The target is an NlpE-like protein from Flavobacteriaceae. The site on it is a patch of beta strands and neighboring loops that mixes aromatic side chains, small polar residues and several cysteines.

Target sequence: MKKNTLLLLILIFTISCNLSNDCGECFTPPRQFNFDFVDKDTEENLFVNDTFDKDAVTVFDENDEDVNFQMVFYNEKYILSIAEIGWNTEPKTYTIKLSDDVLIVFELDMSTVSSDCCTYFEVENFTLQTYEHTESPTTGIIQVKI

The design is a 73-residue minibinder that meets this patch mainly with its first and third helices.

Starting sequence: SERAAISKIDEIIFFLQNKLQKNLSKEELEILYEIADSAQKYAEENIEKEKVSYQLKLLELIIGTLKQRIAKQ

Here is the predicted structure of the unmutated complex.
Amino acid sequence: MKKNTLLLLILIFTISCNLSNDCGECFTPPRQFNFDFVDKDTEENLFVNDTFDKDAVTVFDENDEDVNFQMVFYNEKYILSIAEIGWNTEPKTYTIKLSDDVLIVFELDMSTVSSDCCTYFEVENFTLQTYEHTESPTTGIIQVKI
Amino acid sequence: SERAAISKIDEIIFFLQNKLQKNLSKEELEILYEIADSAQKYAEENIEKEKVSYQLKLLELIIGTLKQRIAKQ
């Protein structure tokens, strides 16, 4: 009895040490959604060639509420970067208005995933209407062909 | 040139953000940390802060994330 009780206490103490990992807060912020809008025939960036006015761009959600974005100049191209939309874990639809006649509509569904005491965000669904698109395996930049 | 240097920092940021969306080993995280730390130091030492303020904010977040994930390994 006493030997078994000591072994049980040692086992509980060992398990507690292994299970007492302080997992505090650890999370990776969600990805940014970075867009390269190009001519489908030439692949030229449509802001660099002045097809679209970078200062006239708007982004809004399905409730017509403005969504913050930045125009980032990268590798001689203008990239539209949207940082805040990856935080939502409910499916949402967004519109990028490039001009009065060109609207880029996409659906985004994010979820959270936990691994090794850390939480990160996964894209459950990304669906872009109308236009063909590809995503760079290296940078994650989404090229949209217009 | 300064513009080319900023573009390289942006490329590193895009790369780091893309890699961080995956579960990574401690060794991989440590390599990414050194890349992020080197990019931050280069930008701070060689480029006017006002021209890279956005990039520096992103690198600070990336470095913080890497430190947390390394510590949890």
């Amino acid at each position: 009895m006493k030997k078994n009780t000591l072994l049980l206490l040692i086992l509980i103490f060992t398990i507690s040490c292994n299970l007492s990992n302080d997992c505090g807060e650890c999370f990776t912020p969600p990805r940014q959604f970075n867009f390269d809008f190009v001519d489908k025939d030439t692949e030229e960036n449509l802001f660099v060639n002045d097809t679209f006015d970078k200062d006239a761009v708007t982004v809004f959600d399905e409730n017509d509420e403005d969504v913050n974005f930045q125009m980032v100049f990268y590798n001689e191209k203008y990239i539209l970067s949207i940082a805040e939309i990856g935080w939502n874990t409910e499916p949402k639809t967004y519109t990028i208005k490039l001009s009065d006649d060109v609207l880029i509509v996409f659906e985004l569904d994010m979820s959270t995933v936990s691994s090794d005491c850390c939480t990160y965000f996964e894209v459950e669904n990304f669906t872009l209407q109308t236009y063909e698109h590809t995503e760079s395996p290296t940078t994650g930049i989404i090229q949209v062909k217009i | 040139s300064e513009r080319a240097a900023i573009s390289k920092i942006d490329e590193i940021i895009f790369f780091l953000q893309n890699k961080l969306q995956k579960n990574l080993s401690k060794e991989e995280l440590e390599i990414l940390y050194e890349i992020a730390d080197s990019a931050q130091k280069y930008a701070e030492e060689n480029i006017e802060k006002e021209k890279v303020s956005y990039q520096l904010k992103l690198l600070e977040l990336i470095i913080g994330t890497l430190k947390q994930r390394i510590a949890k390994q």

Helix 1 runs past the target's F73, Y74 and N75, the loop from P137 to T139, and R31 and Q32. Helix 3 reaches from the target's Q70 to T28 and the cysteines around C26. All structures here are computer models, and all outcomes are predictions drawn from them rather than measurements. Each candidate is built on the baseline, the best design so far, and its substitutions are kept only if it scores higher.

The first candidate makes the substitution F14T in helix 1 and scores below the starting design. The binder's F14 rests against the target's N34, Y74, T139 and I141, so its ring bridges distant parts of the target chain. With threonine, the model cannot place the binder reliably. A small, partly polar side chain probably leaves too much of that space empty.

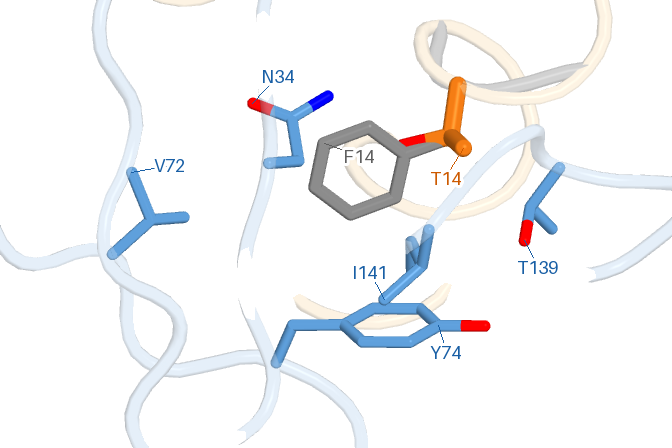
F14T laid onto the baseline's pose, with the old side chain in gray, the new one in orange, and target residues N34, V72, Y74, T139 and I141 in blue. Each close-up shows one of several predicted models, with close polar atoms joined by dashes; only those that persist from model to model count as bonds in the text.

Pairing L20E in helix 1 with N23E in the following loop also scores below the baseline. The binder's L20 only grazes the target's T28, while N23 hydrogen bonds to the target's S115. No dependable complex emerges with the glutamates. Added negative charge near the target's D116 could be unfavorable, as could losing a leucine that may support the binder's fold, but the two effects cannot be separated.

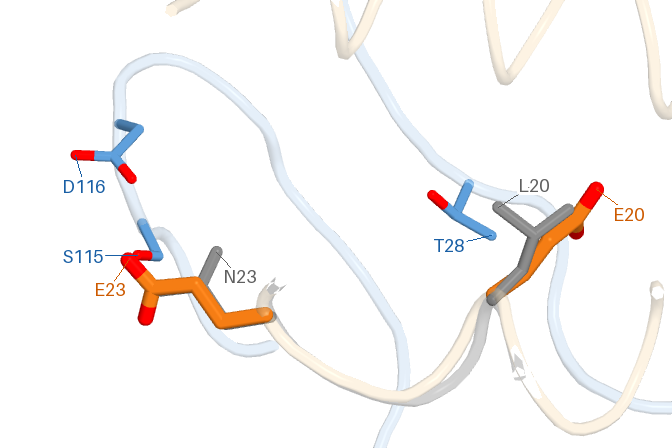
L20E and N23E overlaid on the baseline's pose, beside target residues T28, S115 and D116.

In helix 3, Y54I and R69Y together score below the baseline. The binder's Y54 lies against the target's Q70, and its R69 hydrogen bonds to the target's T28. After the change, the binder's position is in doubt. Isoleucine lacks the broad face of a ring, and tyrosine may not reproduce arginine's hydrogen bond, so either could be responsible.

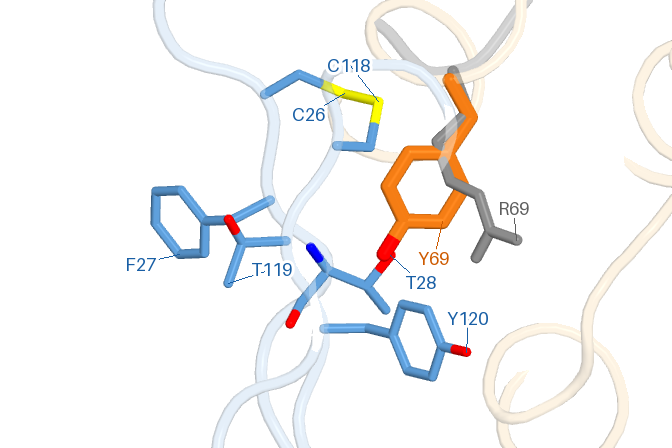
R69Y superimposed on the baseline's pose, with target residues including C26, T28, C118 and Y120.

Q21F, near the end of helix 1, scores below the baseline. The glutamine lies against the target's R31, a reasonable partner for a flexible polar side chain. Aromatic rings can stack on arginine, but this candidate's placement is uncertain. Phenylalanine may be too bulky here, and it gives up the amide's ability to hydrogen bond.

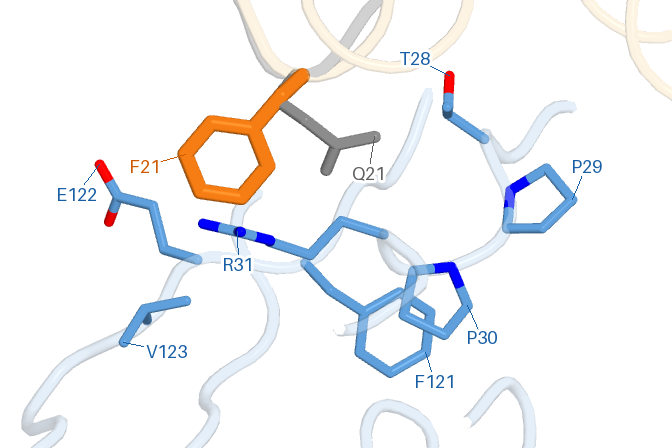
Q21F laid onto the baseline's pose, with target residues including P29, P30, R31 and F121.

With E11K in helix 1, the design again scores below the baseline. The binder's E11 leans on the target's Y74, and the lysine version has no trustworthy modeled position. Lysine could in principle offer the ring a similar stretch of carbon chain, so the charge reversal is a suspect, though the contacts do not explain the result.

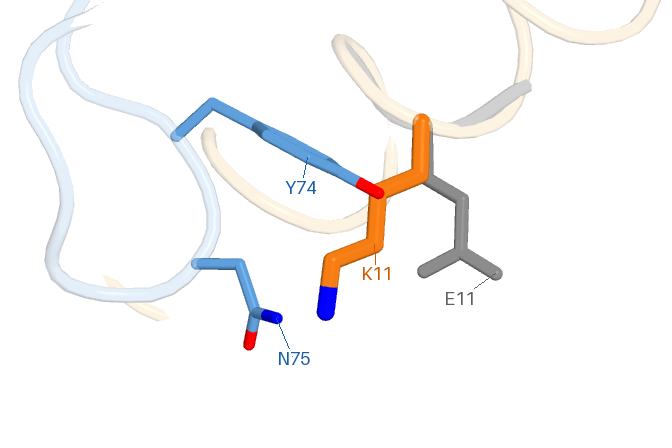
E11K overlaid on the baseline's pose, next to target residues Y74 and N75.

K72N, at the end of helix 3, scores above the starting design and becomes the baseline. The lysine hydrogen bonds to the backbone of the target's C23 and touches C23, C26 and C118. Asparagine bonds to the backbone of G24 instead and sits against G24, C26 and C117. Elsewhere, the binder's Q68 gains a hydrogen bond to the backbone of the target's F27, and the binder's Q21 meets the target's P30. A short amide suits exposed backbone, and it may let this end of the helix settle more comfortably.

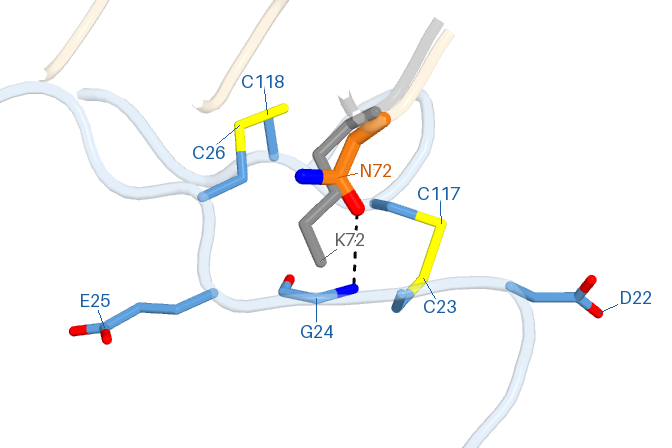
K72N among target residues including C23, G24, C26, C117 and C118.

The loop substitution K22W scores far below this baseline. The binder's K22 makes only glancing contact with the target's Y120, and the tryptophan version cannot be positioned with any certainty. So little contact does not explain so large a drop. The bulky ring might crowd the target or disturb the binder's loop.

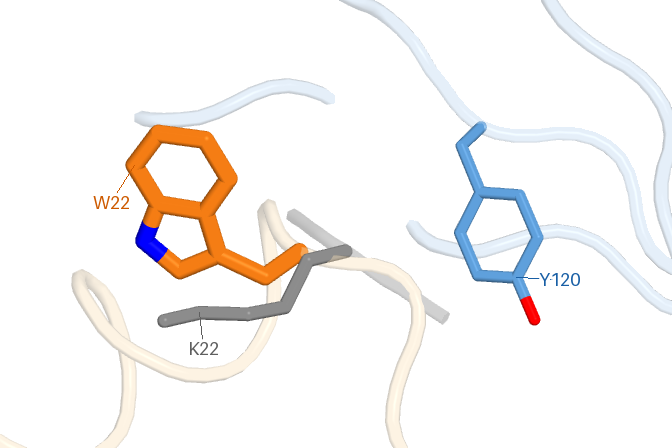
K22W beside the target's Y120.

Near the start of helix 1, R3Q scores far above the baseline and is carried forward with K72N. In the baseline, the arginine rests on the target's F73 and forms a salt bridge with E76. Glutamine keeps the F73 contact and gives up the salt bridge, while the binder's S7 gains packing against the target's N75. The shorter, neutral side chain may let the helix sit better, though these modest changes hardly account for the size of the gain. A salt bridge in a model is not always worth keeping.

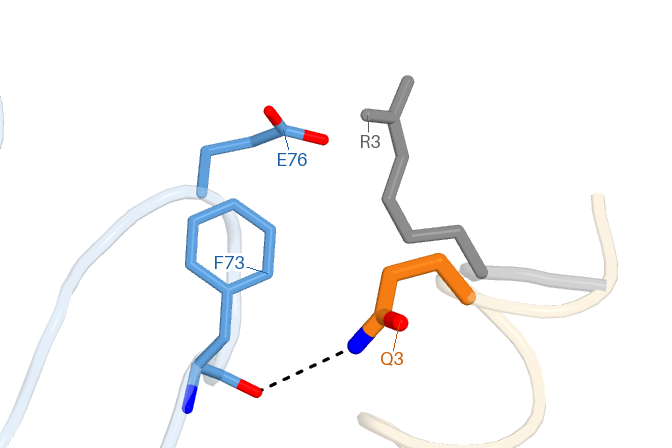
R3Q with target residues F73 and E76.

Combining D10Q in helix 1 with N23P in the loop scores above the baseline, and both are kept. The binder's D10 touches only the target's Y74, whereas the longer glutamine reaches V72 as well. The binder's N23, by now just brushing the target's S115 and Y120, gives way to a proline that rests on Y120. Proline pairs well with aromatic rings and may also stiffen the loop.

Other contacts shift too. The binder's N18 and Y54 gain packing against the target's T138 and V72 respectively, and its Q68 bonds to the backbone of the target's E25. Meanwhile S7 loses its packing on the target's N75, and Q21 lets go of the target's P29 and P30. Neither substitution can take the credit alone.

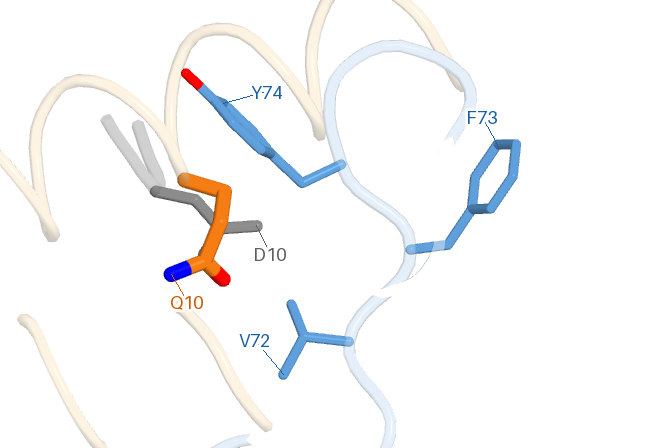
D10Q alongside target residues V72, F73 and Y74.

A candidate carrying F14G and Y54S scores far below the baseline. It removes the ring that spans the target's N34, Y74, T139 and I141, along with the one that covers Q70 and V72, and no reliable arrangement of the two proteins results. Lost packing is a likely cause, and glycine may also weaken helix 1. This agrees with F14T, although the share due to each substitution is unknown.

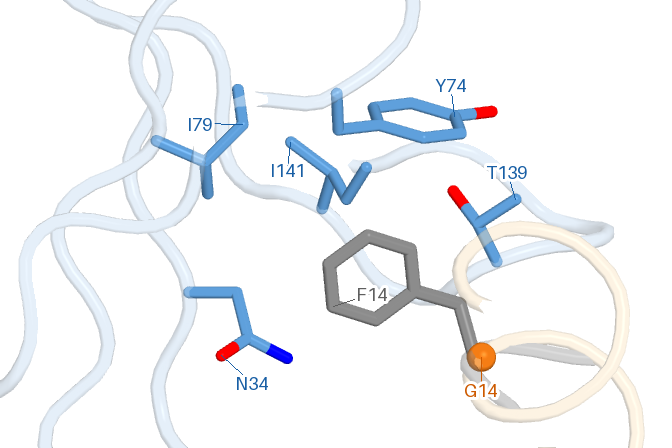
F14G superimposed on the baseline's pose, with target residues N34, Y74, I79, T139 and I141.

Q10G on its own scores far below the baseline. Where glutamine lies across the target's V72 and Y74, glycine hardly reaches Y74. The binder's Q3 also loses the target's F73, and a new hydrogen bond from Y54 to the target's Q70 does not make up the difference. Position 10 seems to need a side chain, to cover this surface, to steady the helix, or both.

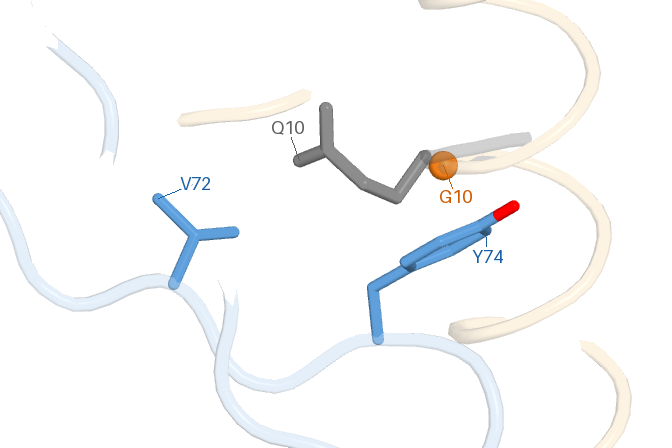
Q10G next to target residues V72 and Y74.

With S7M, a turn earlier in helix 1, the design scores far below the baseline. Serine hydrogen bonds to the backbone of the target's N75. Methionine touches F73, N75 and E76 but loses that bond, and the binder's Q68 also loses its bond to the backbone of the target's F27. Touching more of the target apparently does not replace a small, well-placed hydroxyl.

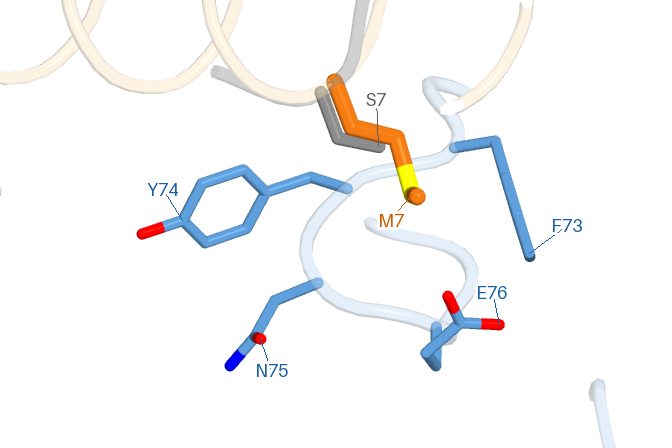
S7M with target residues F73, Y74, N75 and E76.

S7E, at the same position, also scores far below the baseline. Glutamate leans on the target's F73 and makes no bond to the N75 backbone. The binder's Q3 slips off the target's F73, and its N72 no longer packs against the target's G24. Repulsion from the target's E76 may contribute, but the simpler reading, which covers methionine too, is that a long side chain cannot make serine's close hydrogen bond.

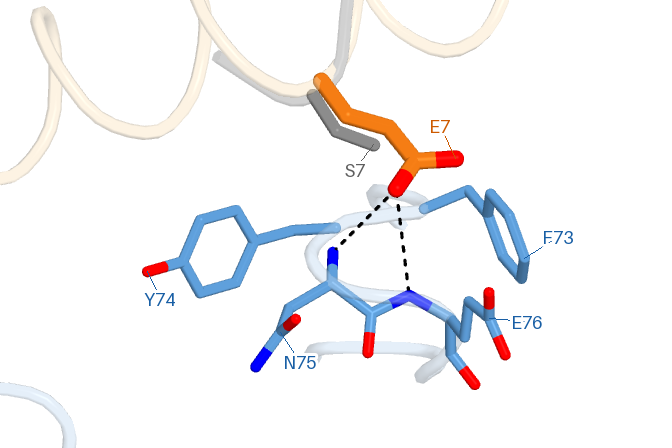
S7E beside target residues F73, Y74, N75 and E76.

The helix 1 pair Q10V and L20M scores far below the baseline. The binder's Q10 covers the target's V72 and Y74, while L20 only skims the target's T28 and Y120. The new complex is too uncertain to read contacts from. Valine is short, branched and less at home in a helix than glutamine, which could matter, but the methionine cannot be ruled out.

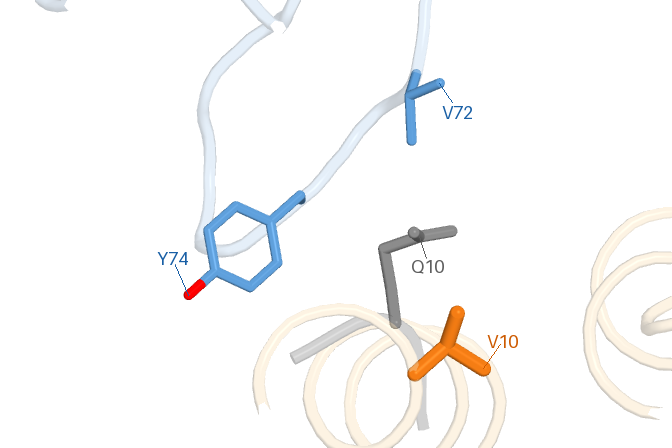
Q10V laid onto the baseline's pose, with target residues V72 and Y74.

F15I in helix 1, together with Q68M in helix 3, scores above the baseline, and both are carried forward. The binder's F15 scarcely meets the target's T138, whereas isoleucine sits against it. The binder's Q68 hydrogen bonds to the backbone of the target's E25 and F27 and touches E25 and C26, and methionine exchanges this for nonpolar contact with C26 and F27. Better hydrophobic fit may outweigh the lost bonds, though either substitution could be driving the gain.

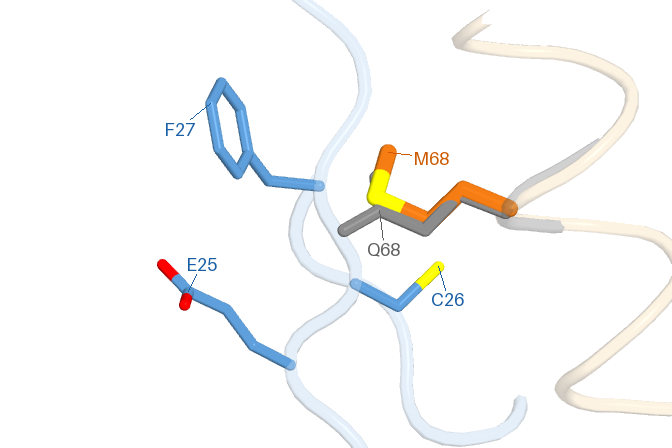
Q68M with target residues E25, C26 and F27.

Making Y54K and R69N in helix 3 gives a candidate that scores below the baseline. Tyrosine lies on the target's Q70 and V72, while lysine only grazes Q70. Arginine hydrogen bonds to the target's T28 and Y120 and rests along Y120, while asparagine keeps just the bond to Y120. The binder's P23 gains contact with the target's S115, but Q17 loses the target's Q32, and Q21 loses a bond to the backbone of the target's R31. Reduced coverage along helix 3 is a plausible cause, though positions 54 and 69 are never changed alone.

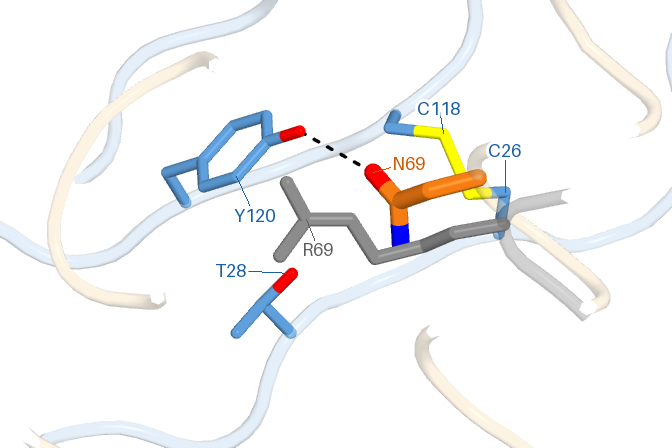
R69N among target residues C26, T28, C118 and Y120.

The best design overall carries R3Q, D10Q, F15I, N23P, Q68M and K72N. It scores far above the starting design, and its interface is modeled with confidence.

Final sequence: SEQAAISKIQEIIFILQNKLQKPLSKEELEILYEIADSAQKYAEENIEKEKVSYQLKLLELIIGTLKMRIANQ

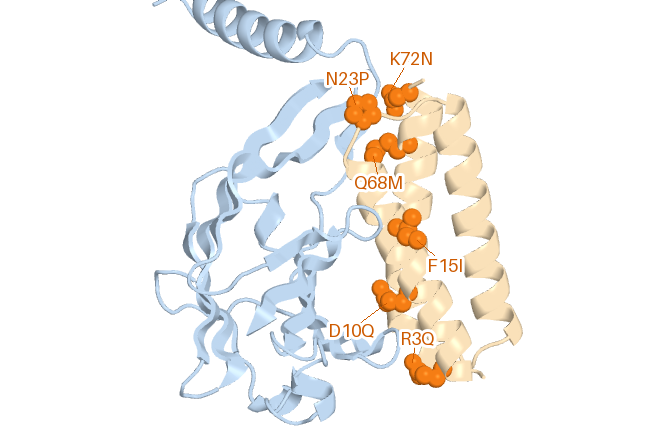
The whole final complex, with the target in pale blue, the binder in pale orange, and the side chains that differ from the start as orange spheres.

Against this target, the predictions favor a helix 1 built around a large aromatic residue at position 14, spanning the target's N34, Y74, T139 and I141. They favor serine at 7, bonded to the target's N75 backbone, and neutral glutamines at 3 and 10 along the target's V72, F73 and Y74. Glutamate is preferred to lysine at 11, and glutamine to phenylalanine at 21. The binder's N18 bonds to the backbone of the target's P137 and T138, though no alternative is tested.

On helix 3, the predictions favor a short amide at 72 for the target's G24 backbone. With less certainty, because these positions change only in pairs, they favor tyrosine at 54, methionine at 68 and arginine at 69, along with isoleucine at 15 in helix 1 and a loop proline at 23 against the target's Y120. They argue against shrinking the binder's side chains at 10 or 14, lengthening the one at 7, adding bulky rings at 21 or 22, and placing glutamates at both 20 and 23.